The target was a polymerase nucleotidyl transferase domain-containing protein from Prevotella, possibly a single domain of it.

Target sequence: MTTRMKHTDVFSSIRNVAMKLKPENGKIILFGSQARGDAHENSDWDILVLLDKDKIEVIDHDKFTYPFWELGWEINAMIHPIVYTSKEWSTLSHTSFRDNVELYGIVLC

Starting nanobody (VHH): QVQLQESGGGLVQAGGSLRLSCTTSGFYSNQYVLSWFRQAPGEEREFVGAIVVLWGDLDYADSVKGRFTISRDNAKNTFYLQMNSLKTEDTAVYYCAKLDDVTFSDTEKKEDYWGQGTQVTVSS

Predicted starting complex, target first:
């Protein structure tokens, strides 16, 4: 069996990236199975980036996703960042997606 | 309120086995670390092992690797330390603890909680 990082080590690496990015008036949240505690060995690490702005520009999207993709390649982990604005996030009220993130998500920064 | 209670300590001959239990209450999430520590008379408290409850990651002190196994039973809110191949140097008071772990602490400040301890005595 190839040596894989423990979940705790992957989480710490993700949090370090999130803290370096630390969006002004925004949040970065771990969600999905890793945040709920029902992840399998090959489960994705789902990361939500919330930015306090009206629209996501391409440069913003790249700034807040590429470091997570690069980390995933470096440590051989499936890290899946997605980016929403606070405005977009507000339109998802009453969806199961938002409800699950609100209930089980782990705020990284 | 968070409470931790150890049980299962006692006298056992070297080479023997013993299982300690730590019953937990007052926990409302799985975002924490449960740990075993031990302290012999005149010594500093020594880390034995831990489980990251959210993911099940285990860590052990080198002195106990291969001999001690940590497990938990979520239905009974109980955290176990199975001790095999016991040595006289394993003699100590064993404590379970819920420590404010760096992994989760940056988002919420949490206090450390300790049990009262259970004596394990390994005779030759």
């Amino acid at each position: 069996m190839t040596t894989r990082m423990k979940h705790t080590d992957v989480f710490s690496s993700i949090r370090n990236v999130a803290m370096k990015l630390k969006p002004e008036n925004g949040k970065i949240i771990l969600f999905g199975s890793q945040a709920r505690g029902d992840a399998h060995e090959n489960s994705d690490w789902d990361i939500l980036v919330l930015l306090d702005k009206d629209k996501i520009e391409v440069i913003d999207h790249d700034k807040f996703t590429y470091p997570f993709w690069e980390l995933g390649w470096e440590i051989n982990a499936m890290i899946h960042p997605i980016v929403y604005t606070s405005k977009e996030w507000s339109t998802l009220s009453h969806t199961s997606f938002r409800d699950n993130v609100e209930l089980y998500g782990i705020v990284l920064c | 309120q968070v409470q931790l209670q150890e049980s299962g300590g006692g006298l056992v001959q070297a080479g023997g086995s013993l299982r300690l239990s730590c019953t937990t209450s007052g926990f409302y999430s799985n975002q924490y670390v449960l740990s075993w520590f031990r302290q012999a008379p005149g010594e500093e408290r020594e880390f034995v092992g831990a489980i990251v409850v959210l993911w099940g990651d285990l860590d052990y002190a080198d002195s106990v690797k291969g001999r001690f196994t940590i497990s938990r039973d979520n239905a009974k809110n109980t955290f176990y330390l199975q001790m095999n191949s016991l040595k006289t140097e394993d003699t100590a008071v064993y404590y379970c603890a819920k420590l404010d772990d760096v992994t989760f602490s940056d988002t919420e400040k949490k206090e450390d909680y300790w049990g009262q301890g259970t004596q394990v005595t390994v005779s030759s």

The site on the target comprised helical residues (H7, T8, F11, S12, R15, Q34, A35, R36, Y104), strand residues (L30, W45, I106) and loop residues (K6, G37, G105). Numbering is sequential along each chain and follows no antibody scheme. All structures, and all gains or losses in binding, were computed rather than measured. Each trial mutated the best nanobody so far, termed the baseline, and was compared with it.

## Trial 1: W55M and T103F

W55 in CDR2 lay against target H7, T8, F11 and W45 and hydrogen-bonded to the Q34 backbone, while T103 in CDR3 touched target F11. Predicted binding was far weaker. The variant could not be placed reliably. Losing the broad indole ring and its hydrogen bond was a plausible cause, although T103F may have contributed.

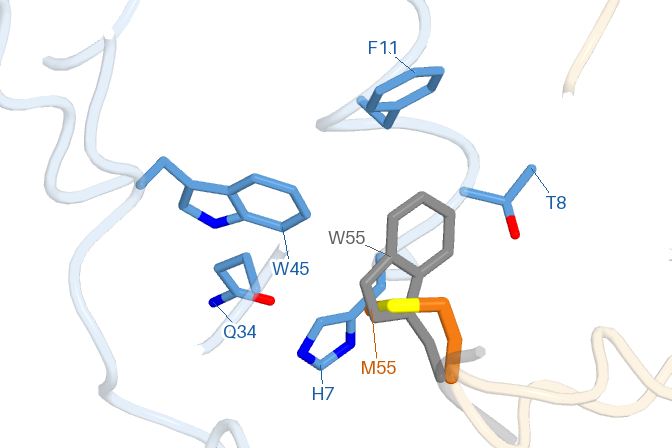
W55M laid onto the baseline pose, with the old side chain gray, the new one orange and target H7, T8, F11, Q34 and W45 blue. Throughout, dashed lines are the polar contacts of just the one model drawn; a bond that most other predictions lack is treated as absent in the text.

## Trial 2: Y28T and T107D

Neither Y28 in CDR1 nor T107 in CDR3 contacted the target consistently. Predicted binding strengthened, and both mutations entered the baseline. The new residues also made no lasting contact, but binder Q31 gained a hydrogen bond to the target A35 backbone, D101 a salt bridge to target R15, and V102 contact with target F11. The benefit was presumably indirect and could not be assigned to either mutation.

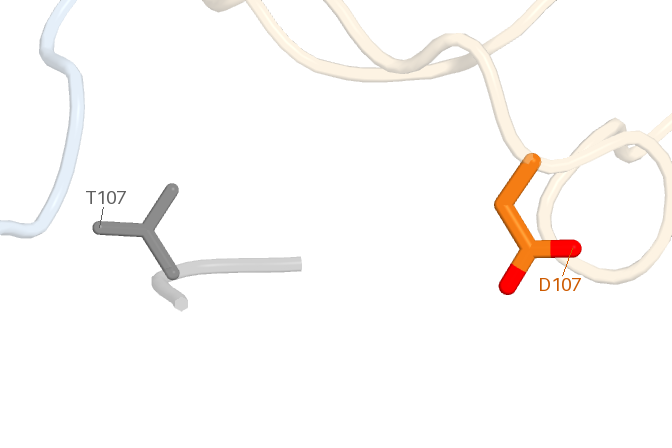
T107D, with the old binder laid onto the new pose and no target residue near enough to draw.

## Trial 3: Q31P and W55Y

Q31 in CDR1 hydrogen-bonded to the target backbone at A35 and Y104 and touched I106, while binder W55 engaged target H7, T8, F11, Q34 and W45. By the model, this variant was much less likely to bind. No dependable complex emerged. Proline lacks glutamine's amide side chain and tyrosine cannot reproduce the indole's shape, so either could have been responsible.

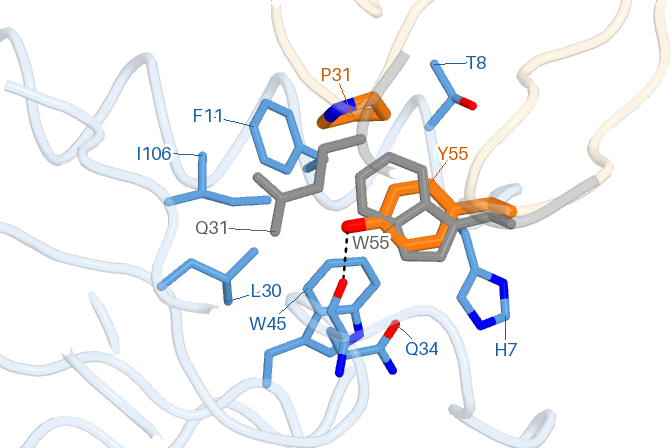
W55Y and Q31P with target H7, T8, F11, L30, Q34, W45 and I106.

## Trial 4: T103A

Binder T103 rested against target F11. Alanine gave stronger predicted binding and was carried forward. It kept the F11 contact, although binder N30 lost a hydrogen bond to the target R36 backbone. A methyl group may have suited the aromatic ring better than a branched side chain bearing a hydroxyl.

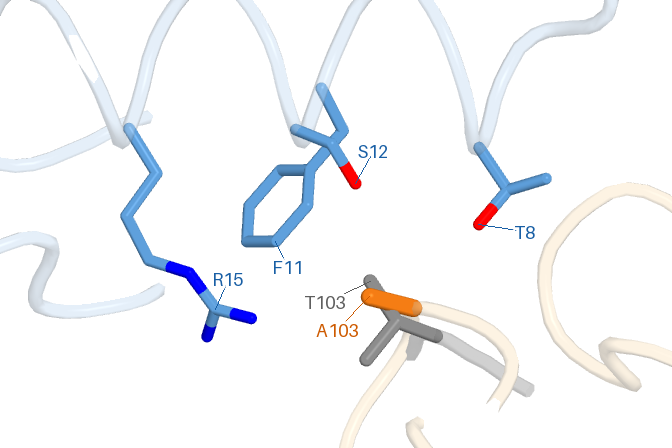
T103A with target T8, F11, S12 and R15.

## Trial 5: L54S and V102H

L54 in CDR2 covered target G37. V102 in CDR3 contacted target F11 and I106, and its backbone hydrogen-bonded to target T8. The pair weakened predicted binding greatly, leaving the binding mode uncertain. Both mutations put polar groups at nonpolar contacts, which was probably unfavorable, but their effects were not separated.

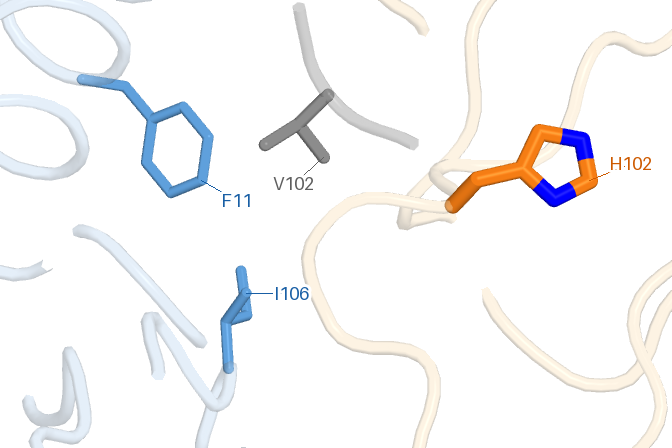
V102H laid onto the baseline pose, with target F11 and I106.

## Trial 6: Q31I

Binder Q31 bridged the backbones of target A35 and Y104 alongside I106. With isoleucine, predicted binding was much weaker. The new side chain only grazed target I106, binder V102 lost contact with that residue, and binder A103 left target F11. Isoleucine cannot make side-chain hydrogen bonds, suggesting that the amide had anchored CDR1 and helped seat CDR3.

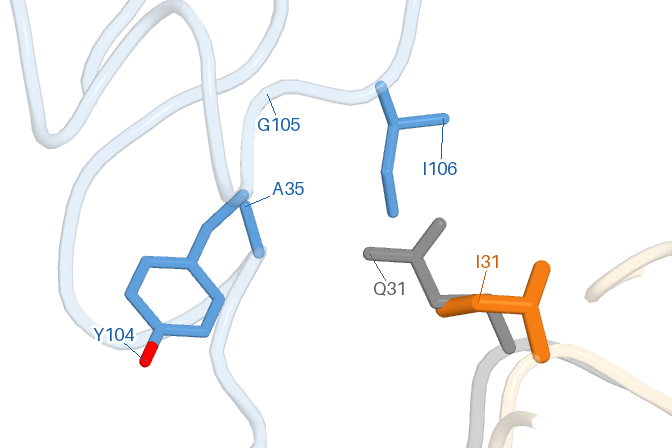
Q31I with target A35, Y104, G105 and I106.

## Trial 7: V102Y

Binder V102 sat against target F11 and I106, with a main-chain hydrogen bond to T8. The model rated the variant far less likely to bind. Tyrosine preserved those contacts, but binder Q31 lost its bonds to target A35 and Y104, and binder A103 lost target F11. The larger ring apparently fitted only by displacing neighboring parts of the interface.

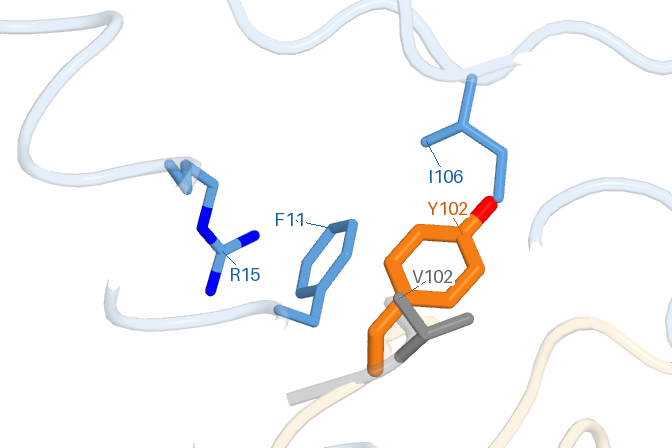
V102Y with target F11, R15 and I106.

## Trial 8: L54Y and V102Y

Tyrosines replaced L54, which lay over target G37, and V102, which met target T8, F11 and I106. Predicted binding fell sharply, and no trustworthy arrangement was obtained. Crowding was a likely cause, but V102Y had been damaging alone, so the role of L54Y remained unclear.

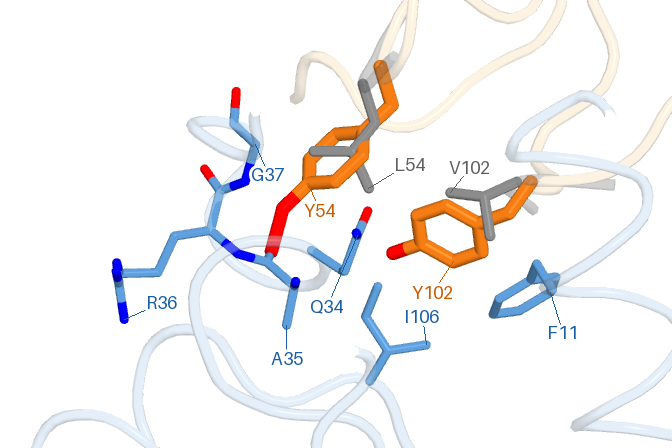
L54Y and V102Y with target F11, Q34, A35, R36, G37 and I106.

## Trial 9: L54Y and D101T

Binder L54 touched target G37, and D101 in CDR3 formed a salt bridge with target R15. Binding was predicted to be far weaker. The model did not settle on a complex. Threonine removed the charge that complemented the arginine while tyrosine added bulk near the glycine, and either change could have mattered.

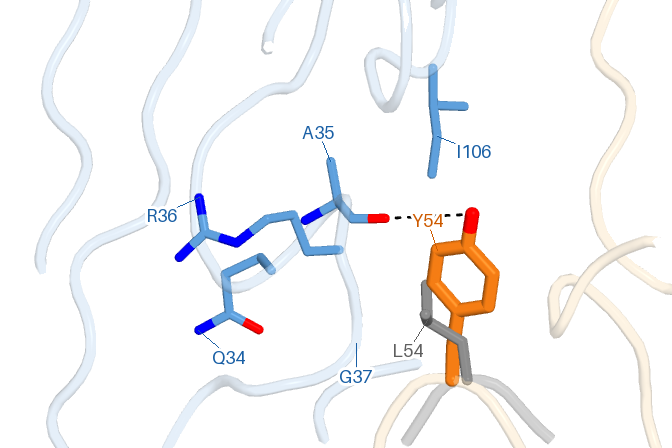
L54Y with target Q34, A35, R36, G37 and I106.

## Trial 10: V52P

V52 in CDR2 leaned on target T8. Proline made the nanobody much less likely to bind in the model, and its contacts could not be assigned with confidence. With its constrained ring and missing backbone NH, proline may have distorted the loop carrying binder L54, W55 and D57.

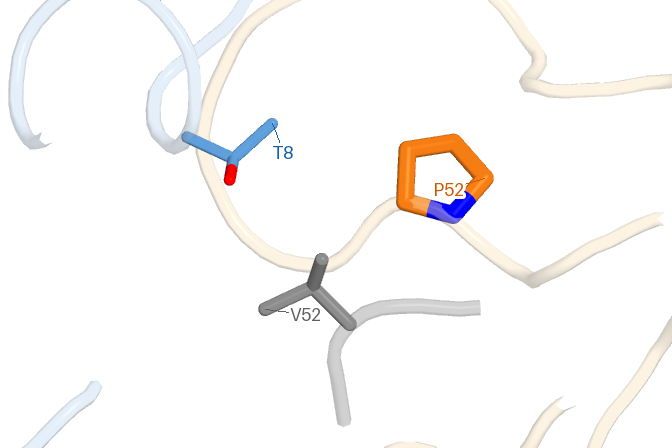
V52P laid onto the baseline pose, with target T8.

## Trial 11: L54G and D59L

In CDR2, L54 contacted target G37, whereas D59 only brushed target K6. A large drop in predicted binding followed. Both new residues made only marginal contact with those partners. Binder Q31 shifted from target Y104 and I106 to the Q34 backbone and G37, and binder W55 gained a hydrogen bond to target Q34. Removing leucine may have opened a gap that drew Q31 out of place, though an effect of D59L could not be excluded.

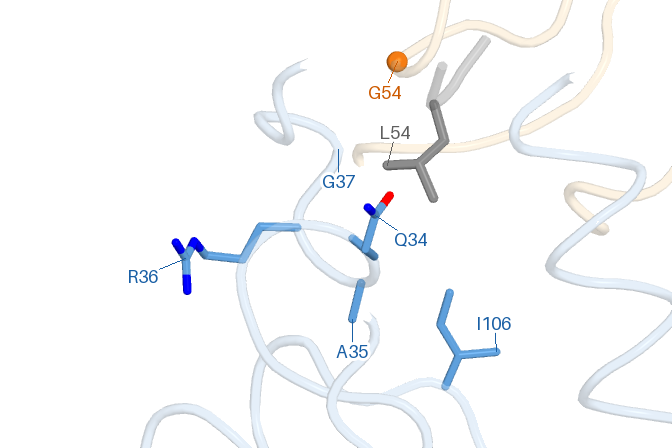
L54G with target Q34, A35, R36, G37 and I106.

## Trial 12: A103G

Binder A103 abutted target F11. Removing its methyl group left predicted binding much weaker. Glycine merely skimmed target T8, F11 and R15, and binder V102 lost its hydrogen bond to target T8 while binder D57 gained one. Together with T103A, this suggested that a small side chain was preferable to none, for packing or for limiting loop flexibility.

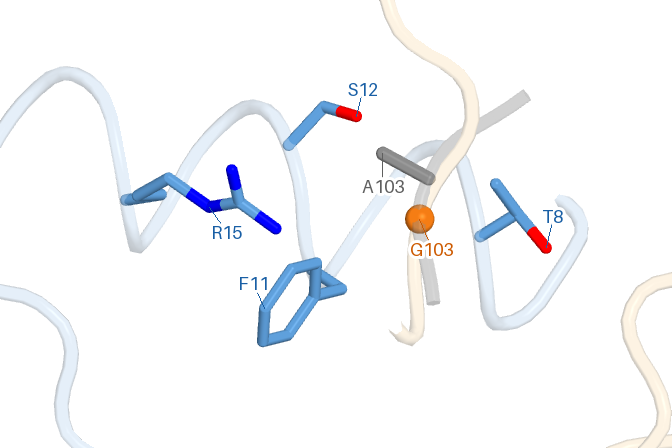
A103G with target T8, F11, S12 and R15.

## Trial 13: L58G

L58 in CDR2 hydrogen-bonded to target K6 through its backbone. Predicted binding was weaker with glycine. The bond persisted, so the contacts did not explain the result. Greater flexibility beside binder D57 was one possibility.

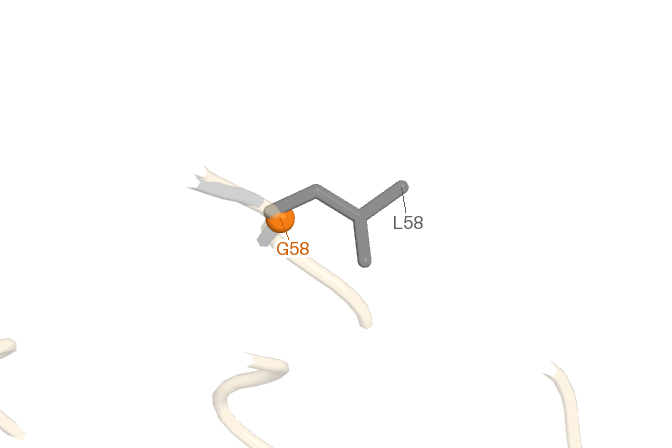
L58G, with no target residue close enough to draw.

## Trial 14: Q31N and D57Q

Binder Q31 engaged target A35, Y104 and I106. D57 in CDR2 nestled against target K6, H7 and T8, hydrogen-bonding to the H7 and T8 backbone. The double mutant was far less likely to bind, by the model. Binder N31 retained only a faint contact with target I106, probably because its shorter side chain lacked reach. Binder Q57 still bonded to target H7 and T8, but binder L58 and V102 lost their backbone bonds to target K6 and T8, respectively. Either mutation could have contributed.

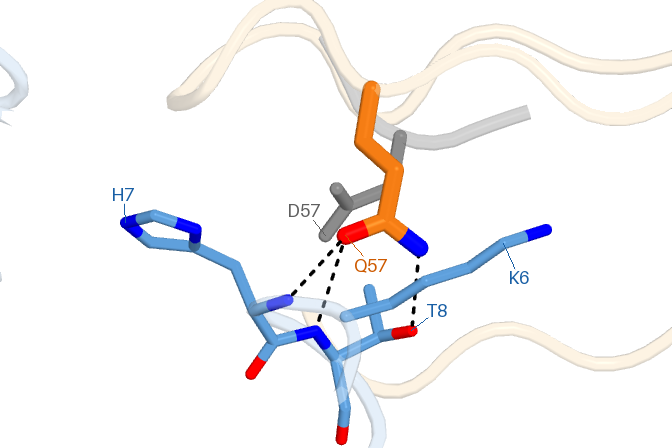
D57Q with target K6, H7 and T8.

## Trial 15: L58T and D100N

Binder L58 held target K6 through a backbone hydrogen bond, and D100 in CDR3 had no persistent target partner. The model found this variant more likely to bind, and it became the baseline. T58 kept the bond, N100 likewise made no lasting contact, and binder L54 extended its packing to target A35. Branched threonine may have steadied CDR2, or the loss of a charge may have helped CDR3, but neither was tested alone.

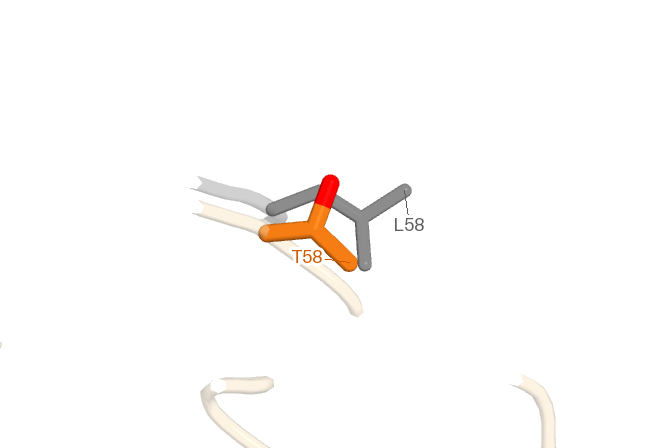
L58T, with no target residue within drawing distance.

## Trial 16: L54F

Binder L54 now lay across target A35 and G37. Phenylalanine greatly weakened predicted binding. The ring kept both contacts and added target R36, but binder Q31 lost its bonds to target A35 and Y104, and binder V102 lost target I106. As with V102Y, extra bulk seemed to come at the expense of nearby interactions.

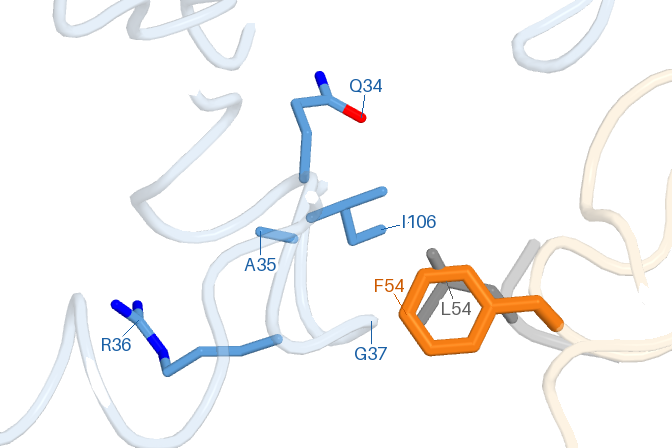
L54F with target Q34, A35, R36, G37 and I106.

## Trial 17: D57Q

Binder D57 contacted target K6, H7 and T8 and hydrogen-bonded to the backbone of the latter two. Predicted binding was far weaker with glutamine. Those contacts survived, but the backbone bonds from binder T58 to target K6 and from binder V102 to target T8 disappeared, echoing trial 14. A short carboxylate probably suited the exposed NH groups at the start of this target helix, whereas the longer, neutral amide may have held the chains apart.

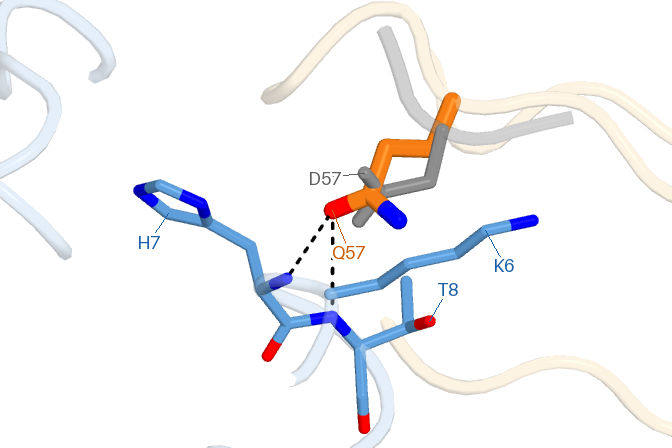
D57Q alongside target K6, H7 and T8.

## Overall best design and target preferences

The best design came from trial 15 and carried Y28T, L58T, D100N, T103A and T107D. Its predicted binding was far stronger than that of the start, and its interface was modelled with confidence.

Final sequence: QVQLQESGGGLVQAGGSLRLSCTTSGFTSNQYVLSWFRQAPGEEREFVGAIVVLWGDTDYADSVKGRFTISRDNAKNTFYLQMNSLKTEDTAVYYCAKLNDVAFSDDEKKEDYWGQGTQVTVSS

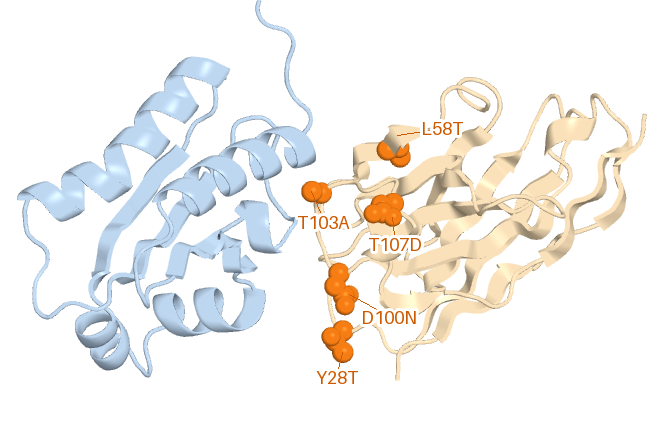
The final complex, with the target pale blue, the binder pale orange and side chains that differ from the start as orange spheres.

The predictions favored a binder that combined hydrogen bonds to the target backbone with closely sized nonpolar contacts. In CDR1, this meant glutamine at 31, long and polar enough to reach target A35 and Y104. In CDR2, it meant valine at 52 against target T8, leucine at 54 over target A35 and G37, and a short acidic residue at 57 facing target H7 and T8. Tryptophan at 55 spanned target H7, T8, F11 and W45, although it was never mutated alone. Position 58 bonded through its backbone and accommodated leucine or threonine.

In CDR3, the favored residues were compact: valine at 102 against target F11 and I106, and alanine at 103 against F11. They were flanked by binder D101, paired with target R15, and binder F104, resting on target T8, whose individual contributions were not isolated. The predictions argued against aromatic bulk at 54 or 102, proline at 52, glycine at 58 or 103, glutamine at 57, and changes that cost Q31 its hydrogen bonds.